# Designing a minibinder against RsmD

The target is 16S rRNA (guanine(966)-N(2))-methyltransferase RsmD from Pseudomonadota.

Target sequence: MSVKIISGLYRGRNLETPEYKGDESPVRPTKSRVREAGFNMLFARTDFADKLCLDLYCGSGAAGIEILSRGAEKVHFVDTDITWARKNAEHCKIPAEQWLSHRSDVLNFTTPDTVDIVFADPPYGQGLAEKTLEHKEQYGQTGTLWLLEVESRLDIDPEAFGFDLLKTKKYGKSTLYLLEQK

Starting binder: MKLTIRYGGGEFRLFWYQNAEGNYPIAVHIDVNGRRFAYRAIAPSLEEFLEVARAFYERFLELKEKY

Here is the predicted structure of the unmutated complex.
Amino acid sequence: MSVKIISGLYRGRNLETPEYKGDESPVRPTKSRVREAGFNMLFARTDFADKLCLDLYCGSGAAGIEILSRGAEKVHFVDTDITWARKNAEHCKIPAEQWLSHRSDVLNFTTPDTVDIVFADPPYGQGLAEKTLEHKEQYGQTGTLWLLEVESRLDIDPEAFGFDLLKTKKYGKSTLYLLEQK
Amino acid sequence: MKLTIRYGGGEFRLFWYQNAEGNYPIAVHIDVNGRRFAYRAIAPSLEEFLEVARAFYERFLELKEKY
């Protein structure tokens, strides 16, 4: 049920997520491990201080809240349903100047800021990962770092979309890509 | 966590957190006379974090005298 902030200022805070009332499906610790691995990959290339970030398909806002917890300056949450990301940011009492939520189809969203880091965790099975990369100029610019999470069976070539592939790592059914926008 | 020290026309900014493994990722941003310097490190303990932070502050003082 809950997702937990792993490190930093908001460490240990439980986030509310879109709920399934199936009583036999425990919260999967794999999501926390994947998120921690992604942040370790990212810190190898950049610190988070003063960074402006974008959380595409943000869901609960876990990625965006996590990077704020680790010292980022500001996050834009983008999803067709921002209910949980907004509630979670408010519950963590994140200063209002550090976040904005945007109820939007991600493919129609253009960032109002210069963005240093993009998180993208698109729903599986709809070709949204590729489409999101195709629309990269809406979200970032040359040098923007991306942490993209996709299903492992998806064979995606980020270089074909104008990205440098810095690192990729598989975690069972999920694969993380660390990319730099060209 | 953040610490900002402004001294002698320079600025030293220290950022850190403790990660899941108990280590301390550290970022230091130094601004001296229009020049920016950025450093990253990972300290494996609080004691080593303090040693690293002290060393970067000494670096800030050196850069202030140089530039």

All structures here are computer models, and all binding outcomes are predictions rather than measurements.

## Design 1

Q: Does the replacement I26E leave the starting binder's predicted binding unchanged?

A: No, predicted binding drops sharply. I26, on strand 3, only grazes target F43, yet with glutamate there no reliable pose emerges. The isoleucine may support the binder's own fold, where a buried charge would be costly. The starting binder remains the running best, the base for each new design until something beats it.

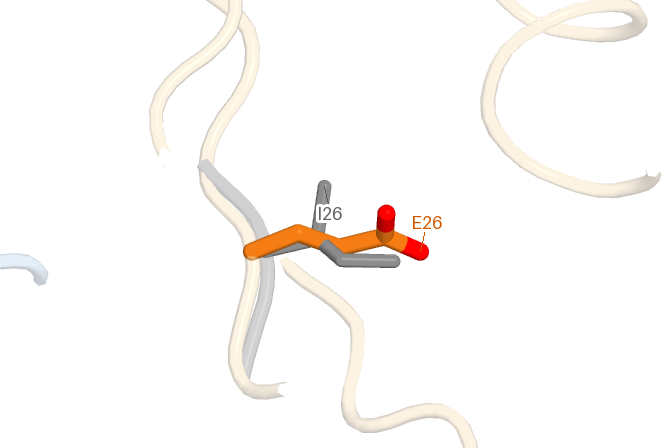
I26E overlaid on the earlier pose, with the old side chain gray and the new one orange; target residues, blue in close-ups, are too distant to appear. Here and below, any dashes link polar atoms that lie close in one sampled model; some don't hold up in repeat predictions, and the text doesn't count them.

## Design 2

Q: What is the impact of F15H on predicted binding strength?

A: Predicted strength decreases, so F15 stays. On strand 2, both rings rest against target A49, but binder A20 loses its backbone hydrogen bond to target E36. The more polar histidine is probably a poorer partner for alanine's methyl group.

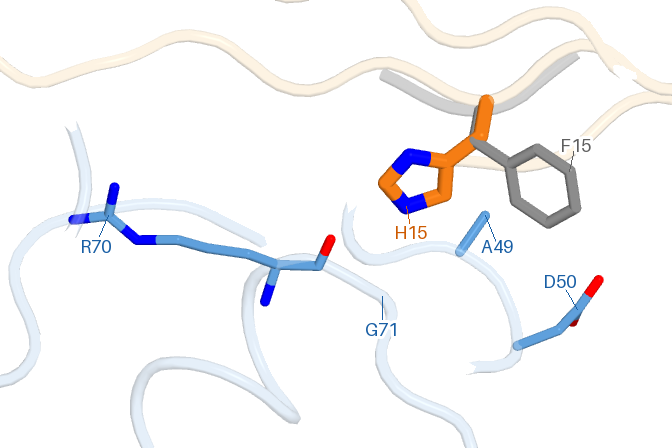
F15H with target A49, D50, R70 and G71.

## Design 3

Q: In the model, does P25M tighten or loosen the complex?

A: It tightens the modeled complex and becomes the running best. This strand 3 position lies against target F43 before and after. Methionine's long, flexible, nonpolar side chain plausibly fits the aromatic ring better than compact proline does.

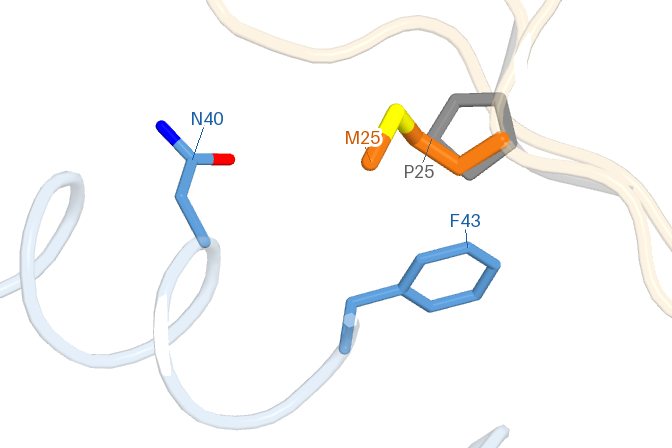
P25M with target N40 and F43.

## Design 4

Q: Does Y17L leave predicted binding unchanged?

A: No, predicted binding goes down, and Y17 is kept. From strand 2, tyrosine touches target S7, F48 and R70, whereas leucine reaches only R70. A broad aromatic ring seems to span this patch better than a shorter, branched chain.

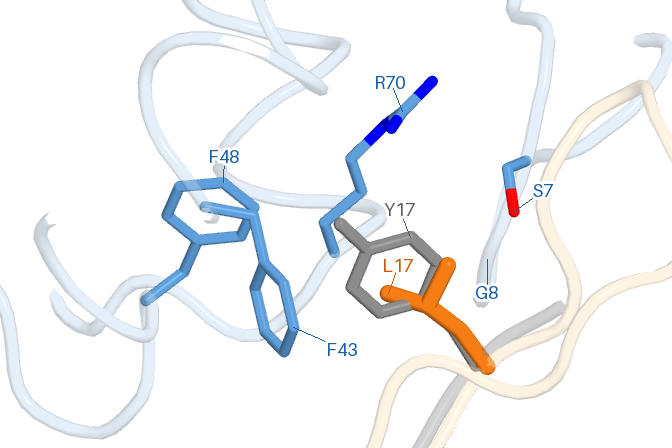
Y17L with target S7, G8, F43, F48 and R70.

## Design 5

Q: How do Y17L, A20V, R40E and I42V together affect predicted binding strength?

A: Predicted strength falls steeply, with no credible pose, and the set is dropped. On strand 4, binder R40 normally hydrogen-bonds to the backbone of target F43 and A44 and lies along F43, R45, T46 and D47. Glutamate cannot donate those bonds and could repel D47. However, Y17L is already unfavorable, and the set also alters A20, a loop residue against target E36, and I42, against target F43.

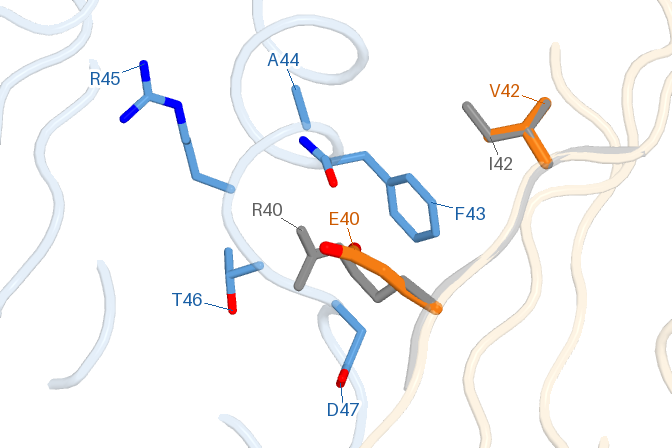
R40E and I42V overlaid on the earlier pose, with target F43 through D47.

## Design 6

Q: Do K2R, R35H, A38K and Y39F tighten or loosen the modeled complex?

A: They tighten it in the model, and all four enter the running best. None of the original residues has a steady target contact. R2, on strand 1, now brushes target D50 and G71. On strand 4, H35 and F39 make no lasting contact, K38 sits near the like-charged target K51, and I42 loses its packing against target F43. These contacts do not explain the gain, and no single replacement can be credited.

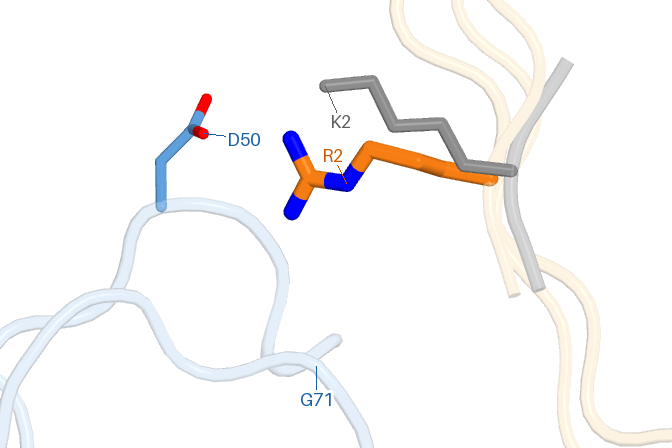
K2R with target D50 and G71.

## Design 7

Q: Does A27H leave predicted binding unchanged?

A: No, predicted binding goes far down, so A27 stays. This strand 3 alanine sits against target D47, and with histidine the model finds no dependable pose. There is probably too little room for a ring.

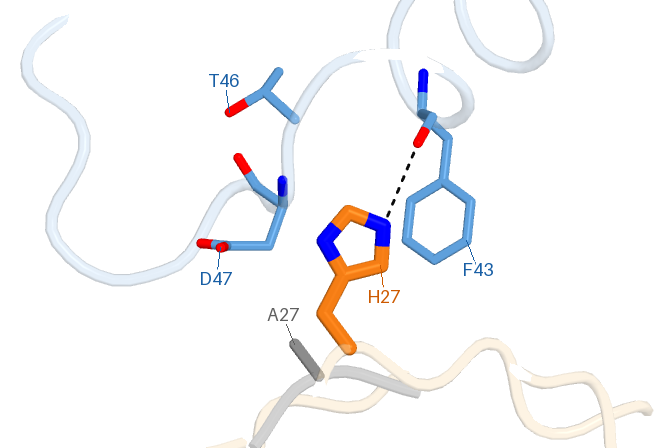
A27H with target F43, T46 and D47.

## Design 8

Q: What impact do R13Q, K38I, R40A and A41F have on predicted binding strength?

A: Predicted strength decreases greatly, and none is kept. On strand 2, Q13 loses the arginine's salt bridge to target D50, although binder R2 forms one instead. On strand 4, A40 gives up all of R40's contacts, I38 removes the like-charge pairing with target K51 and skims D47, and F41, like alanine, only grazes target F43. Binder H29 also stops packing against target D47. Losing R13 and R40 likely outweighs any electrostatic relief.

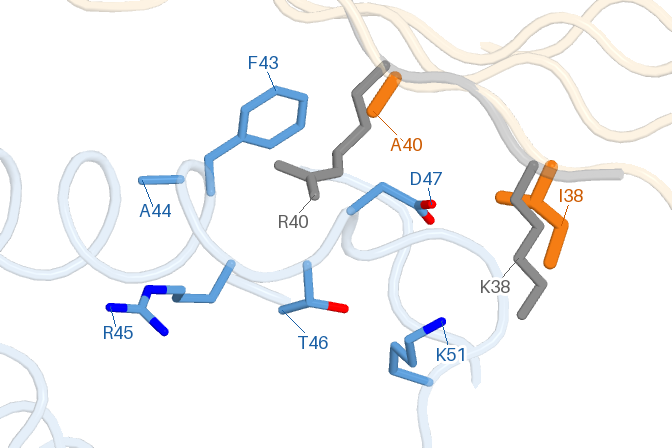
R40A and K38I with target F43 through D47, and K51.

## Design 9

Q: In the model, do Y17W, R36G, R40L and A41M tighten or loosen the complex?

A: They loosen the modeled complex greatly, leaving no reliable pose, and are discarded. Binder R36 and A41, on strand 4, have only glancing contacts with target D50 and F43, respectively. Leucine cannot make R40's side-chain hydrogen bonds, tryptophan may crowd the Y17 site, and glycine may destabilize the strand, but these effects cannot be separated.

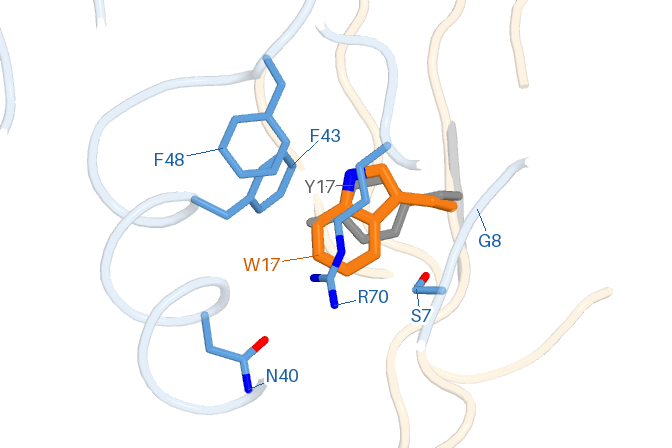
Y17W with target S7, G8, N40, F43, F48 and R70.

## Design 10

Q: Do Y17F, Q18L, M25V and R40V leave predicted binding unchanged?

A: No, predicted binding falls sharply, and the running best stands. F17 keeps tyrosine's partners and adds target G8, while V25 still meets target F43. On strand 2, L18 trades a backbone hydrogen bond to target S7 for one to G8, and binder A20 shifts from target E36 to S7. V40 merely brushes target F43 and D47, so the loss of R40's hydrogen bonds is one plausible cause.

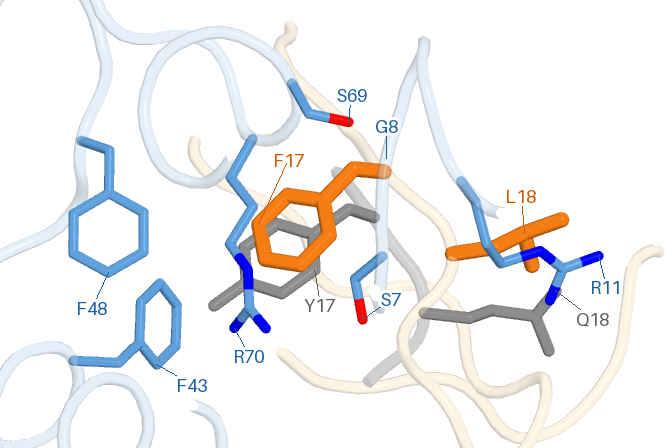
Y17F and Q18L with target residues including S7, G8, F48 and R70.

## Design 11

Q: How does predicted binding strength respond to R2A, R13L, F15P and I42V?

A: Predicted strength drops steeply, no convincing pose remains, and the set is rejected. Binder R2 and I42 touch the target only lightly. Replacing both arginines leaves target D50 without either as a partner, and proline, besides removing F15's ring from target A49, may disrupt strand 2.

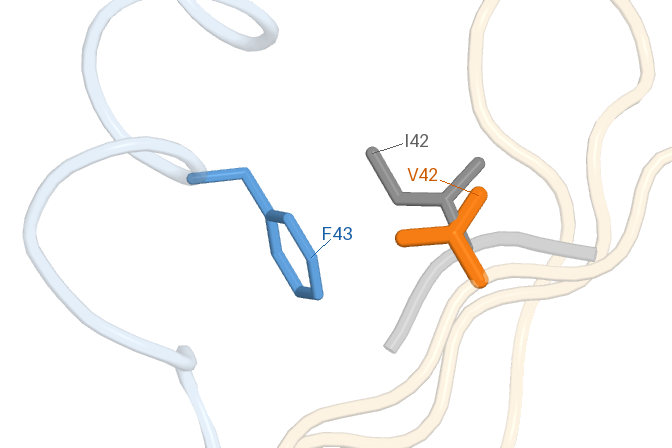
I42V overlaid on the earlier pose, with target F43.

## Design 12

Q: Do A27H, H29R, R36N and A41V tighten or loosen the modeled complex?

A: They loosen it markedly in the model, with no trustworthy pose, and are not kept. Binder H29, on strand 3, normally hydrogen-bonds to target D47 and lies against D47 and A49, while R36 and A41 are peripheral. A27H alone has a similar effect, so this reveals little about the other replacements.

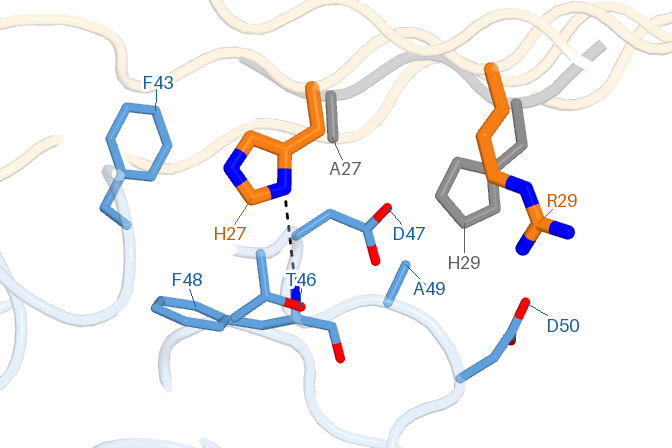
H29R and A27H with target F43 and T46 through D50.

## Design 13

Q: Is predicted binding unchanged by R2H, M25W, R40Q and A41Q?

A: No, predicted binding is much weaker and the pose is uncertain, so the running best holds. Binder R2 and A41 offer little contact to lose, but M25 and R40 both press on target F43. Tryptophan may be too bulky there, and glutamine lacks arginine's reach and charge; either could contribute.

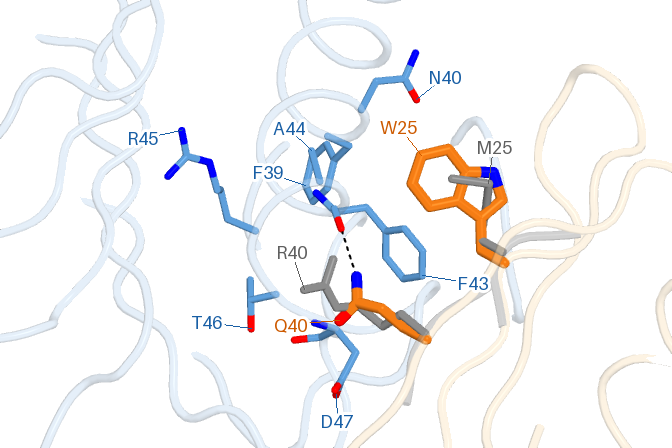
R40Q and M25W with target F39, N40 and F43 through D47.

## Design 14

Q: What is the impact of R59E on predicted binding strength?

A: Predicted strength decreases, so R59 stays. Neither residue at this position in the binder's helix touches the target steadily, so contacts offer no explanation. The charge reversal might affect the fold or longer-range electrostatics.

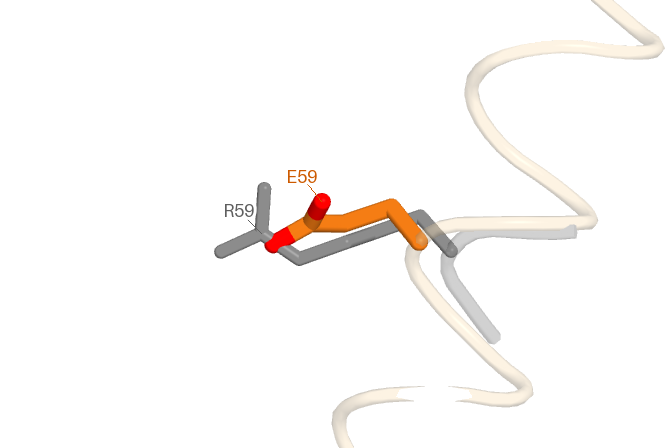
R59E, with no target residue close enough to draw.

## Design 15

Q: In the model, do M1Y, Y17I, Q18S and N19K tighten or loosen the complex?

A: They loosen the modeled complex greatly, no pose is reliable, and all are dropped. Binder M1, on strand 1, skims target L9, and N19, on strand 2, skims target S7, E36 and N40. Q18's bond to target S7 uses backbone atoms, which serine retains. Losing Y17's ring is a reasonable suspect, given Y17L, but is not isolated here.

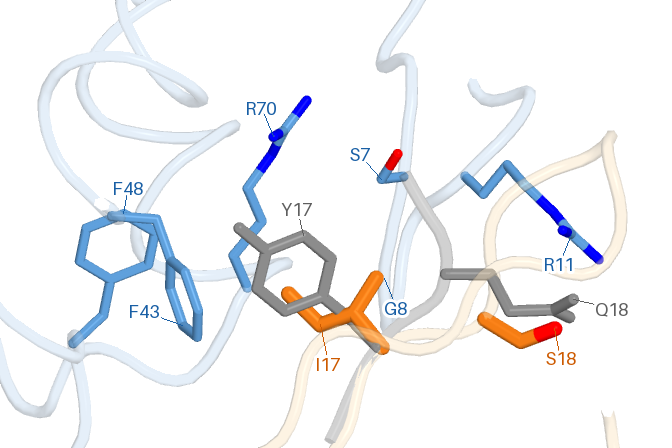
Y17I and Q18S overlaid on the earlier pose, with target residues including S7, F48 and R70.

## Design 16

Q: Do F15M, Y17E, R36Q and A41E leave predicted binding unchanged?

A: No, predicted binding goes far down, without a credible pose, and the running best stands. The binder loses the rings that lie against target A49 and F48. It also loses a positive charge near target D50 and gains two negative ones, which may suit a surface bearing D47 and D50 poorly.

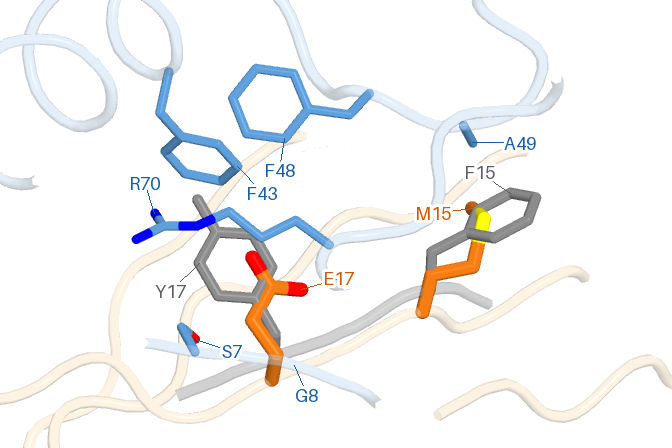
Y17E and F15M with target residues including S7, F48, A49 and R70.

## Design 17

Q: How does M25V alone affect predicted binding strength?

A: Predicted strength decreases greatly, so M25 stays. Valine still touches target F43, but binder Y17 leaves target F48, and Q18 and A20 lose their backbone bonds to target S7 and E36. New contacts of binder R2 and F15 with target D50, and Y17 with target G8, do not compensate. The shorter, branched chain may shift how the binder sits, and could also account for much of Design 10's decline.

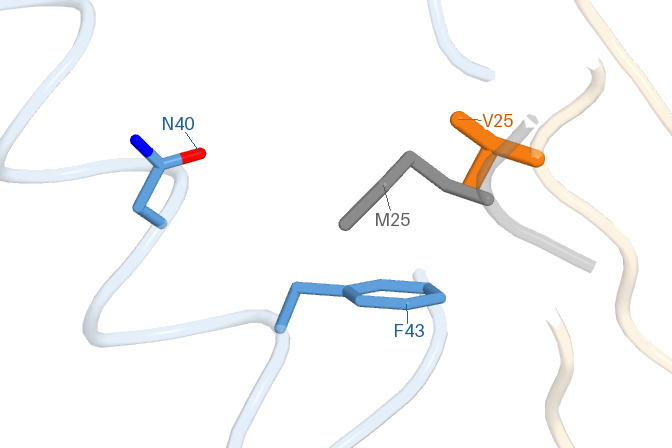
M25V with target N40 and F43.

## Design 18

Q: Do R2M, F15H, Q18Y and A27R tighten or loosen the modeled complex?

A: They loosen it severely in the model, leaving no dependable pose, and are discarded. Binder R2's light contacts and Q18's bond to target S7 are at stake, but F15H is already unfavorable alone. Although arginine could in principle pair with target D47, it probably overfills the space at binder position 27, as histidine seems to.

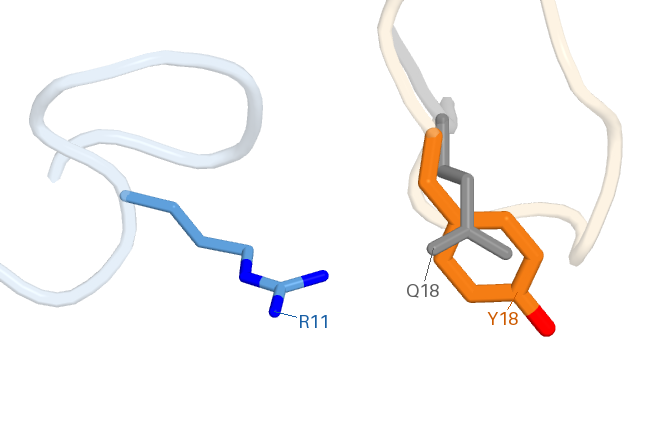
Q18Y overlaid on the earlier pose, with target R11.

## What the predictions favor

Design 6 is the best overall, carrying K2R, P25M, R35H, A38K and Y39F. It is predicted to bind far better than the starting binder, and its interface is modeled with confidence.

Final binder: MRLTIRYGGGEFRLFWYQNAEGNYMIAVHIDVNGHRFKFRAIAPSLEEFLEVARAFYERFLELKEKY

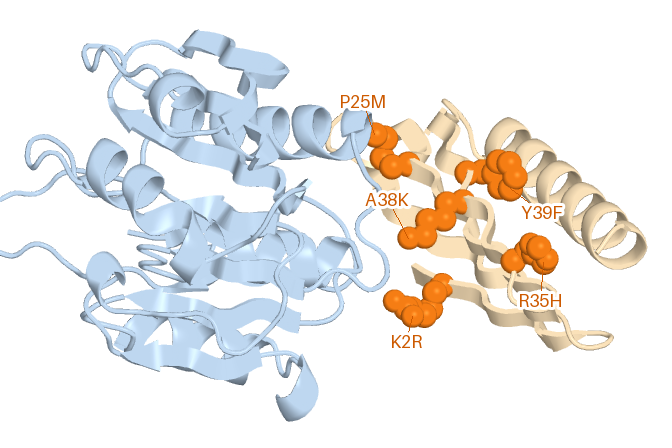
The final complex, with the target pale blue, the binder pale orange and side chains that differ from the start as orange spheres.

Single replacements give the firmest guidance. The predictions favor flexible, nonpolar methionine at binder position 25 against target F43, and small alanine at 27 against target D47. They also favor phenylalanine at binder position 15 over target A49, and an aromatic ring at 17 across target S7, F48 and R70.

The modeled polar contacts argue for keeping binder R40 against the backbone of target F43 and A44, binder R13 beside target D50, and binder H29 beside target D47, though these residues are only ever replaced in groups. Binder Q18 and A20 add backbone hydrogen bonds to target S7 and E36.

In the binder, the predictions disfavor bulk at 27, valine at 25, histidine at 15 and leucine at 17. They also disfavor glutamate at 26 or 59, even though those positions make little or no contact with the target.